Nanobody side chains at the surface of a Tessaracoccus response regulatory domain

The target is a response regulatory domain-containing protein from Tessaracoccus.

Target sequence: MSPTVLVVEDDADVRSLIAFALGLDESWRVLTADSVAAALTVLESDGDVDIVLTDGQLGDGTSETVRAAAAPRPVVLLSAWADGPSANRVPETGYAVRIAKPFDPMTLSAALSSALAARSQHPDGE

Starting nanobody, numbered sequentially along its chain: QVQLVQSGGGLVQAGGSLRLSCAASVRLSSILLIGWYRQAPGKQRELVADIFRSGNTGYADSGKGRFTISRDNAKNTVYLQMNRLKPEDTAVYYCHAIWFDGGLQEAWGQGTQVTVSS

Computed backbone of the complex, before any changes:
Amino acid sequence: MSPTVLVVEDDADVRSLIAFALGLDESWRVLTADSVAAALTVLESDGDVDIVLTDGQLGDGTSETVRAAAAPRPVVLLSAWADGPSANRVPETGYAVRIAKPFDPMTLSAALSSALAARSQHPDGE
Amino acid sequence: QVQLVQSGGGLVQAGGSLRLSCAASVRLSSILLIGWYRQAPGKQRELVADIFRSGNTGYADSGKGRFTISRDNAKNTVYLQMNRLKPEDTAVYYCHAIWFDGGLQEAWGQGTQVTVSS
């Protein structure tokens, strides 16, 4: 029916906003996690997750662990900064798309739908 | 339902400052997120800065270090202080509010022109 997105975000305001924006008109079944550990639990217990939207930095780790656990599902990176040199910046390779913070919550559904559609054109070896 | 009334735009020389105001018809504590967007001629509307009900703020790269979003809960008003303005900051600026009421709701201010001359 509706695709399922796992939203991984440790900031409660951002997490709630994303969940509300994506849950509008039932376009998405939305699951949430506030940490890497919580995200891994959801991914292990819910085989129906189609796409993951994750913050790059979380209280207990980074999106890299979430991305590895989510494979081969597309993962969308929510990042605080545009491209630029940073010792602590999460690499952009291996992510379907990056969304810069701050972001317009009303555009998230379209961005995730595009990322999911692009995954079906390139199911392996991206 | 929620109305947002903007003020504070105008013409300013490069290097100057302006403060935009956005007055809400409801208490700011009822609003989850207020953002400032801008749209220059021929370009898409872009988010410049936002502030959550919690006070948490975010800034786009285009205004980072020059722009400050703030609010006054007693006046139900959010501000965008814009310093060291450049001609490329010329745009119509819109405030935008998001709140939850049985679902995610949004409202836009009427827009205010900011023109930065060289």

All structures and binding outcomes here come from computation rather than experiment.

1. Problem: For binding to the target, is the nanobody replacement G58H, in CDR2, predicted to be an upgrade or a downgrade? Solution: Neither; a sideways move. Glycine only grazes the target's P102, whereas histidine rests against both K101 and P102 in that loop. The extra contact brings no clear gain, so the starting sequence remains the best design so far.

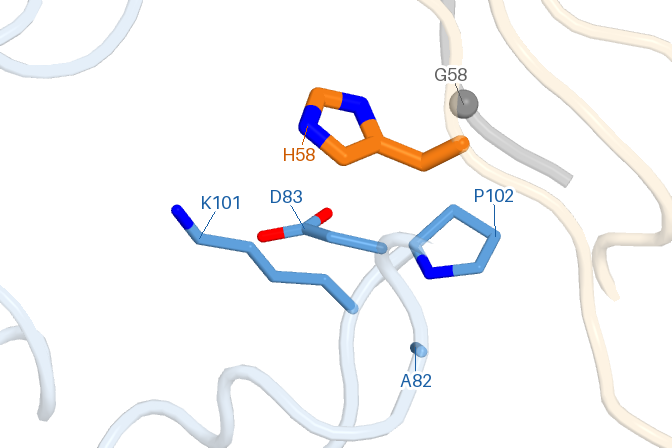
G58H beside target A82, D83, K101 and P102, with the old side chain in gray, the new one in orange and target residues in blue. Only one of the repeated predictions is pictured each time, with dashes for its possible hydrogen bonds; the text follows the consensus of the predictions, so the two can differ.

2. Problem: Is S54R, also in CDR2, expected to undermine what the best design so far does well? Solution: No, it keeps pace. Serine just brushes the target's D13, and the longer arginine lies against it. Although their charges are complementary, no salt bridge appears, which may explain the lack of benefit. S54 stays.

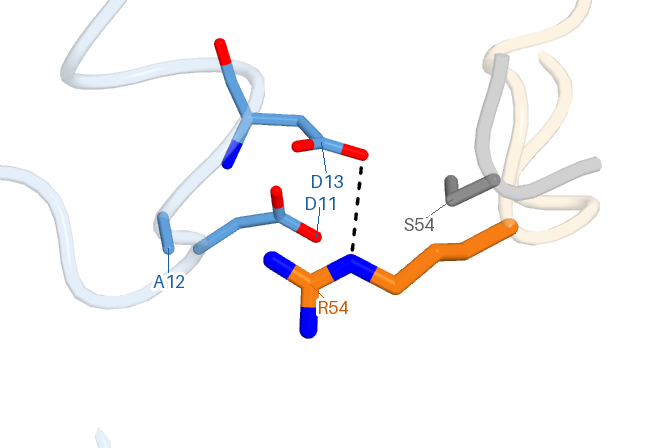
S54R with target D11, A12 and D13.

3. Problem: Would the S54G variant be predicted to bind better or worse than the best design so far? Solution: Neither; about the same. Glycine, like serine, makes only glancing contact with the target's D13. Since removing the side chain matters as little as lengthening it, position 54 seems to contribute little in this design. Serine is kept.

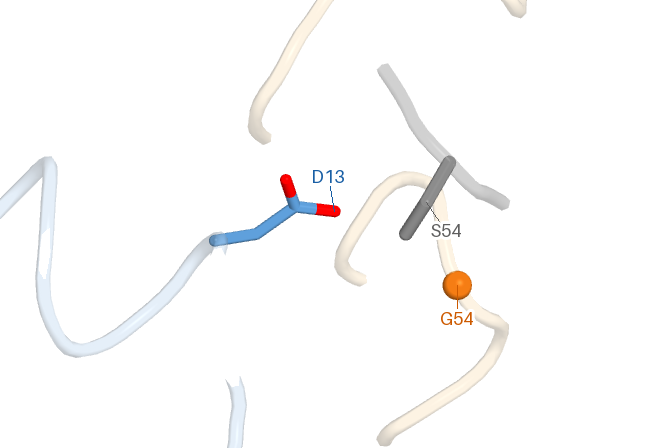
S54G with target D13.

4. Problem: What does F52H, in CDR2, do to predicted complex formation? Solution: Complex formation is predicted to be disfavoured. Phenylalanine covers D13, V14 and L17 on a target helix, while the histidine variant has no reliable modelled placement. A smaller, more polar ring is probably a poorer cover for the greasy valine and leucine. F52 stays.

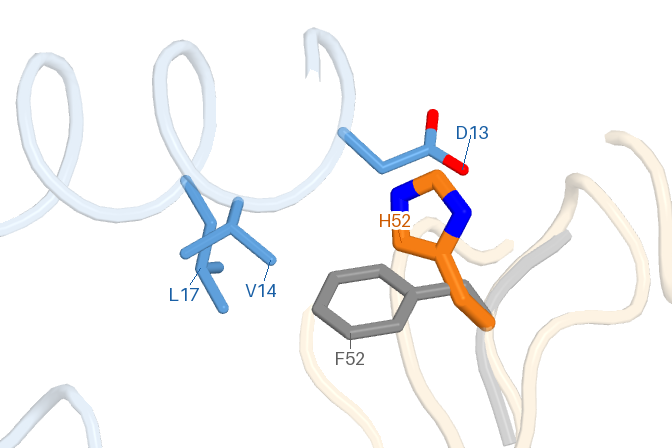
F52H, laid onto the earlier design's pose, with target D13, V14 and L17.

5. Problem: Is G58V predicted to be affinity-enhancing, affinity-reducing or affinity-neutral? Solution: Affinity-reducing. Glycine sits at the fringe of the target's P102, and with valine there the binding arrangement becomes uncertain. Branching close to the backbone could be awkward, but size alone is not the explanation, because the larger histidine is tolerated. The replacement is dropped.

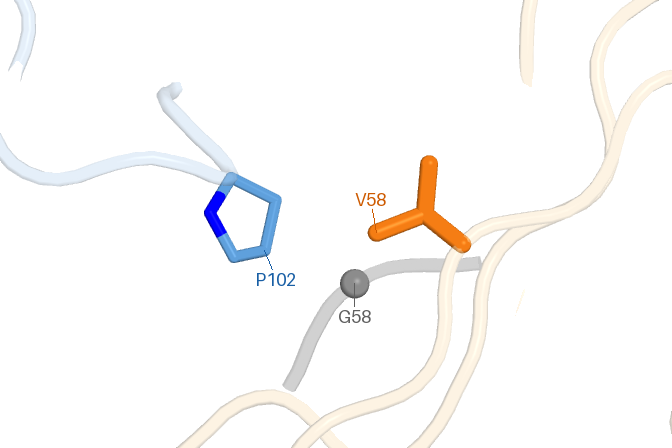
G58V with target P102.

6. Problem: Do D50S and S54Y together, both in CDR2, make the modelled binder stickier? Solution: No, it is predicted to be less sticky. Beforehand, D50 lightly touches the target's P102 and F103, and S54 skims D13. Afterwards, no dependable complex emerges. The pair removes a charge and adds a bulky ring, and either or both could be responsible. Neither is carried forward.

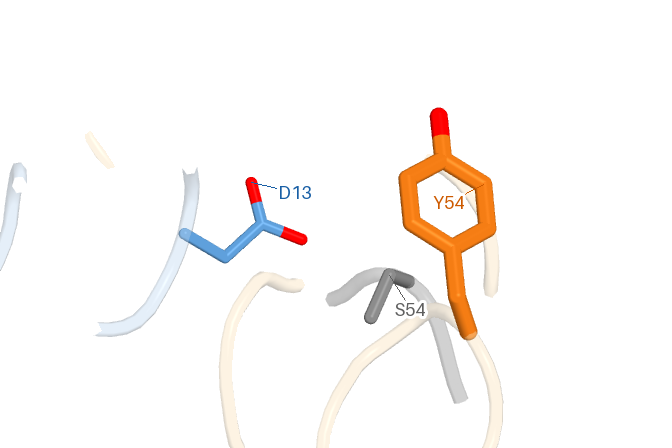
S54Y with target D13.

7. Problem: Is the F52W variant a predicted upgrade or downgrade for binding to the target? Solution: An upgrade. Tryptophan lies over the same target residues as phenylalanine: D13, V14 and L17. Its broader ring plausibly covers this partly hydrophobic patch more fully. Elsewhere, the nanobody's framework residue D61 gains a hydrogen bond to the target's W81, and its L104 reaches the target's L17. The W52 variant becomes the best design so far.

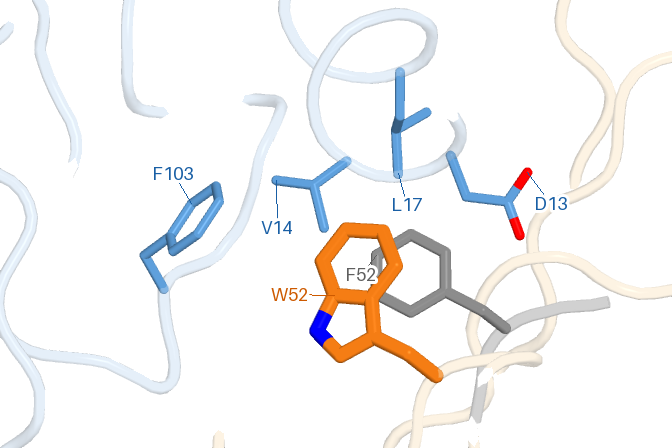
F52W with target D13, V14, L17 and F103.

8. Problem: Is G58I expected to undermine the binding of the best design so far, which now carries W52? Solution: Yes, and severely. Glycine's faint contact with the target's P102 gives way to a model with no trustworthy binding position. Isoleucine branches near the backbone as valine does, so the two may share a difficulty, though there are no reliable contacts to confirm it. G58 stays.

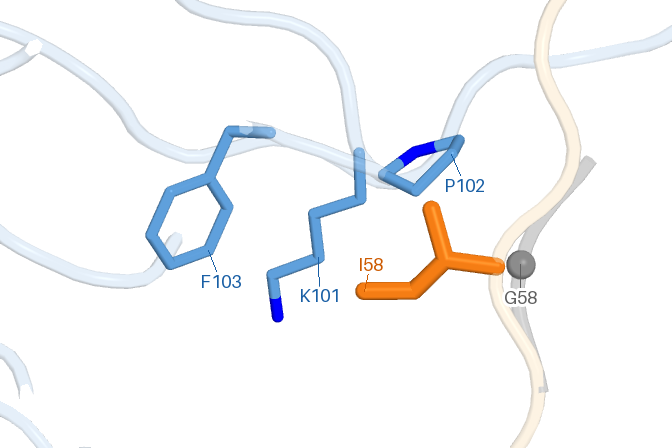
G58I, laid onto the earlier design's pose, with target K101, P102 and F103.

9. Problem: Would the G58N variant be predicted to bind better or worse than the best design so far? Solution: Much worse. Asparagine puts a polar amide where glycine scarcely meets the target's P102, and the nanobody no longer settles convincingly on the target. Neither greasiness nor branching next to the backbone applies to asparagine, and the contacts leave this loss unexplained. The replacement is set aside.

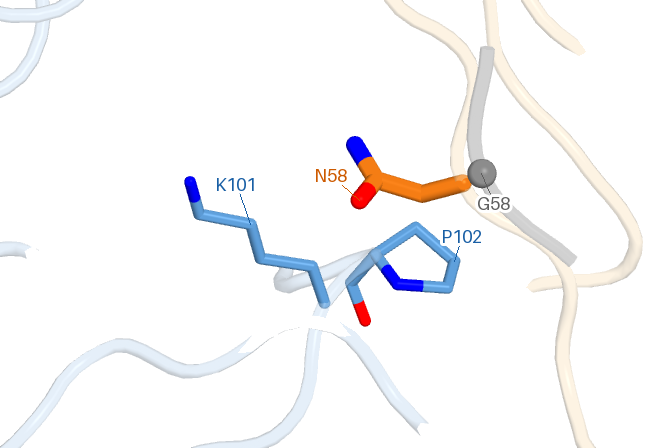
G58N, laid onto the earlier design's pose, with target K101 and P102.

10. Problem: How does L104N, in the nanobody's CDR3, affect predicted complex formation? Solution: Complex formation is predicted to be strongly disfavoured. Leucine nestles against L17 and F20, hydrophobic residues on the target helix, whereas the asparagine variant cannot be placed with confidence. The two side chains are similar in shape, so the likely problem is an amide that gives up water to face a surface offering it no hydrogen bonds. L104 stays.

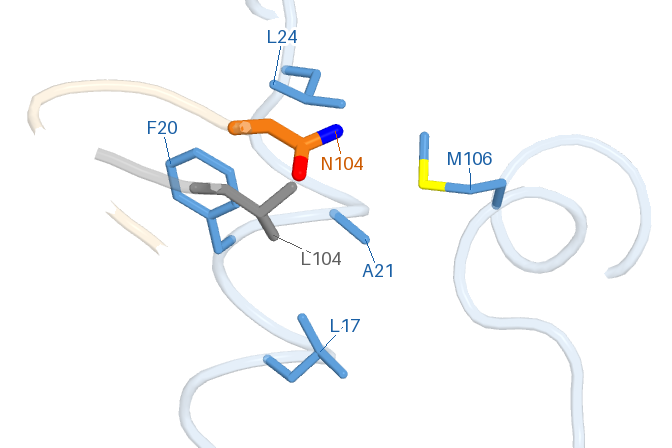
L104N with target L17, F20, A21, L24 and M106.

11. Problem: Is G58L expected to enhance affinity, reduce it or leave it unchanged? Solution: It is expected to reduce it sharply. Glycine hardly touches the target's P102, yet substituting leucine leaves the whole complex poorly defined. Along with valine and isoleucine, this suggests that aliphatic bulk does not suit the position in these designs. Glycine is retained.

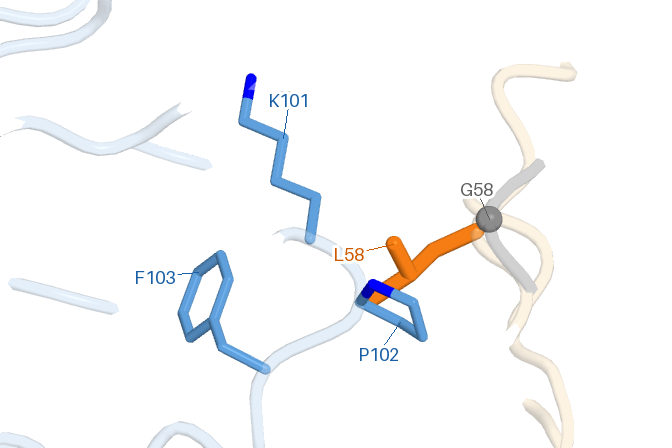
G58L, laid onto the earlier design's pose, with target K101, P102 and F103.

12. Problem: Does L32V, in CDR1, make the modelled binder stickier? Solution: Yes, it is predicted to be stickier. Both leucine and the shorter valine lean on the target's D13. Elsewhere, the nanobody's F100 gains contact with the target's L17 while L104 loses it, and D61 loses its packing and hydrogen bond with the target's W81. Trimming the side chain may let the loops settle differently, but this mixed exchange does not clearly explain the gain. V32 joins W52 in the best design so far.

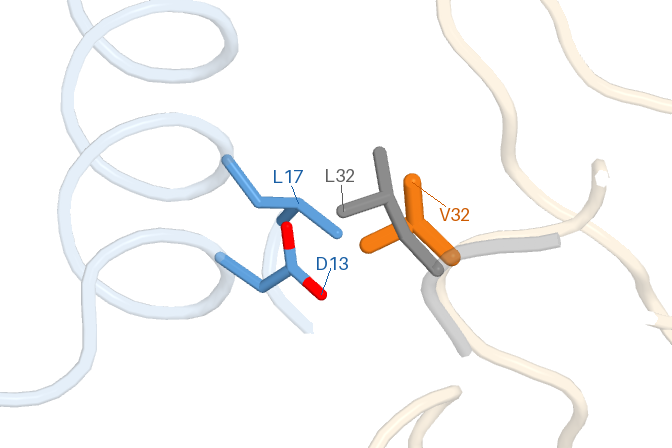
L32V with target D13 and L17.

13. Problem: With V32 in place, is G58N a predicted upgrade or downgrade? Solution: A large downgrade. Glycine still only brushes the target's P102, and the asparagine variant again yields no credible arrangement on the target. Shortening residue 32 evidently does not make this replacement acceptable, and the cause remains unclear. G58 stays.

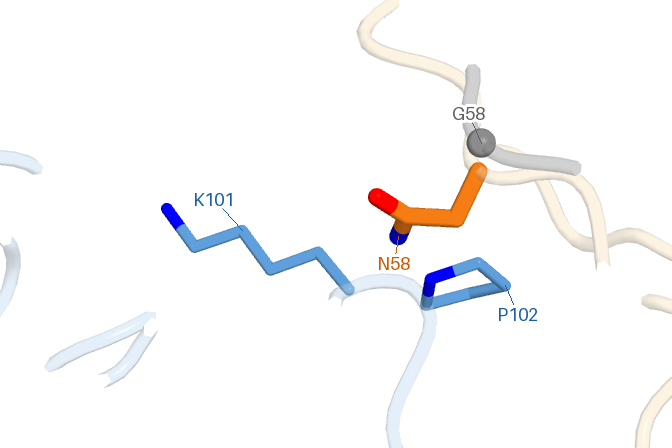
G58N, laid onto the earlier design's pose, with target K101 and P102.

14. Problem: Is W52L expected to undermine what the best design so far does well? Solution: Yes, it undermines the predicted binding. Tryptophan here spans the target's D13, V14, L17 and F103, while leucine reaches only V14. The nanobody's D50 also loses contact with the target's P102. Hydrophobic character alone appears insufficient: the site seems to need a broad, largely nonpolar ring, which fits the histidine result too. W52 is kept.

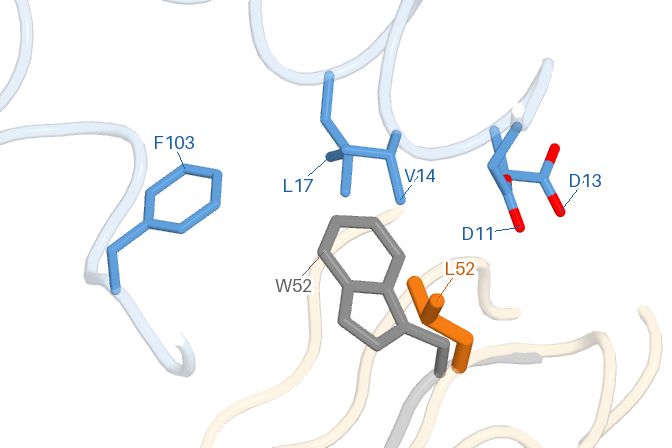
W52L with target D11, D13, V14, L17 and F103.

15. Problem: Would I98Y, in CDR3, be predicted to bind better or worse than the best design so far? Solution: Better. Isoleucine contacts only the target's L17. Tyrosine keeps that contact, extends to P105 and M106, and forms a hydrogen bond with the target's D104. A ring tipped with a hydroxyl seems well suited to a hydrophobic patch bordered by an acid. The nanobody's L104 regains L17 but leaves the target's A21, and its Y37 loses contact with the target's D104. Y98 is carried forward in the best design so far.

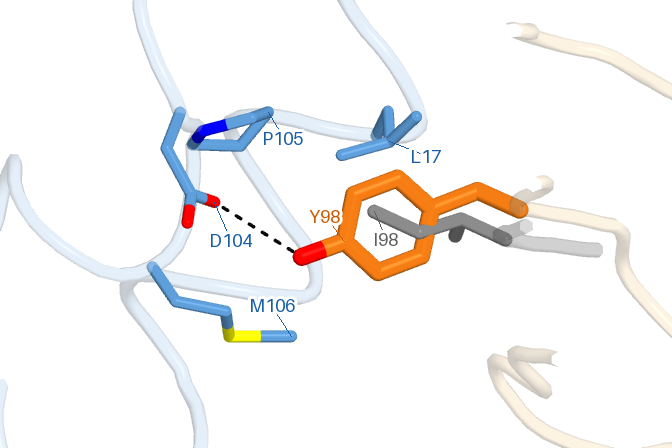
I98Y with target L17, D104, P105 and M106.

16. Problem: What do W52Y and N56T, made together in CDR2, do to predicted complex formation? Solution: They are predicted to leave it about the same. Tyrosine keeps tryptophan's contacts with the target's D13 and V14 but misses L17. Threonine hydrogen-bonds to the target's D11, which asparagine only skims, and the nanobody's S54 gains a backbone hydrogen bond with D13. Meanwhile, the nanobody's Y98, F100 and L104 lose contact with the target's P105, S16 and M106, respectively. New polar bonds may offset lost packing, but the two replacements cannot be judged separately. Neither is kept.

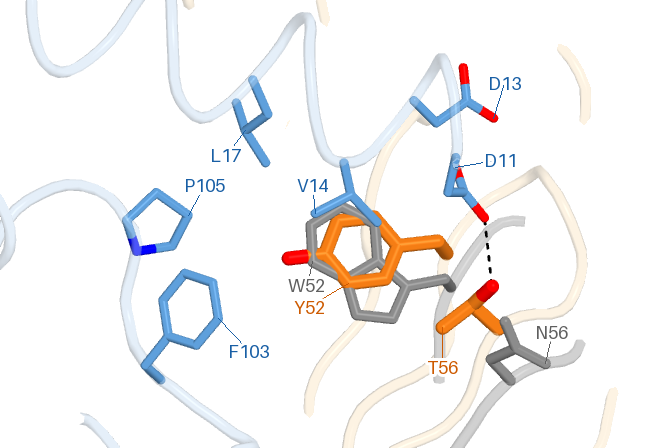
W52Y and N56T with target D11, D13, V14, L17, F103 and P105.

17. Problem: Is the combination of L33N in CDR1 and G58N in CDR2 predicted to be affinity-enhancing, affinity-reducing or affinity-neutral? Solution: Affinity-enhancing. L33 lies against the target's L17 and P105, whereas N33 makes no lasting contact. N58 rests on the target's K101 and P102, going beyond glycine's light touch. The nanobody's framework residue K64 gains a salt bridge with the target's D83, while Y98 loses the target's M106. Giving up contact at 33 might let the nanobody shift to accommodate N58. However, L33N is not tried alone, and Y98 is also new since the earlier G58N trials, so neither replacement can claim the credit. Both are carried forward.

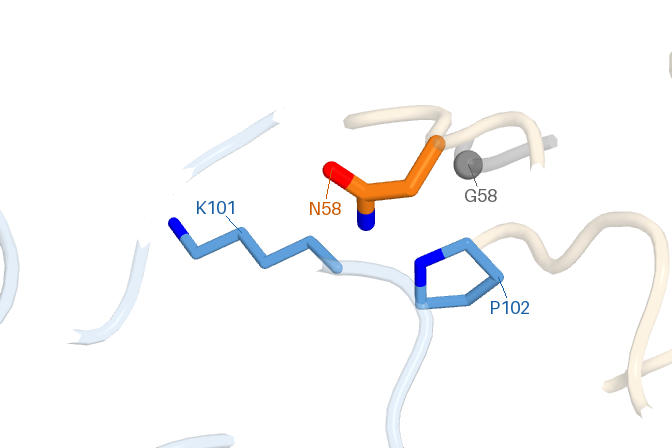
G58N with target K101 and P102.

The best design overall carries L32V, L33N, F52W, G58N and I98Y. It is predicted to bind far better than the starting nanobody, and its interface is modelled with confidence.

Final sequence: QVQLVQSGGGLVQAGGSLRLSCAASVRLSSIVNIGWYRQAPGKQRELVADIWRSGNTNYADSGKGRFTISRDNAKNTVYLQMNRLKPEDTAVYYCHAYWFDGGLQEAWGQGTQVTVSS

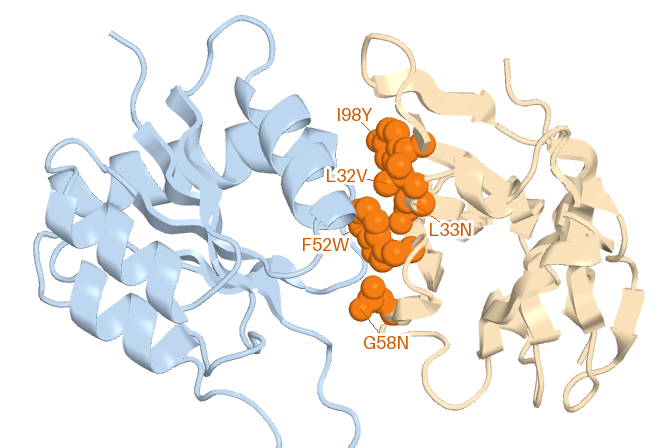
The whole final complex, with the target in pale blue, the binder in pale orange and side chains that differ from the start as orange spheres.

What does this target want from a binder? The predictions favour hydrophobic cover for the helix bearing V14, L17 and F20. On the nanobody, that means a broad aromatic ring at 52, preferably tryptophan, and a nonpolar side chain such as leucine at 104, with F100 alongside. Tyrosine is favoured at 98, where it joins packing on the target's L17 and P105 to a hydrogen bond with D104. At 32, valine does better than leucine.

Around this core, the nanobody's L47, D50 and N58 meet the target loop from K101 to F103, and D61 lies against the target's W81. Polar partners line the acidic edges: the nanobody's R53 pairs with D13, S54 with D11 and K64 with D83. These are features of the final model rather than proven requirements, and position 54 accepts arginine or glycine in the starting design.

The predictions argue against histidine or leucine at 52, asparagine at 104, the D50S and S54Y pair, and valine, isoleucine or leucine at 58. Asparagine at 58 is favoured only in the design that also carries N33 and Y98, so these residues are best kept together.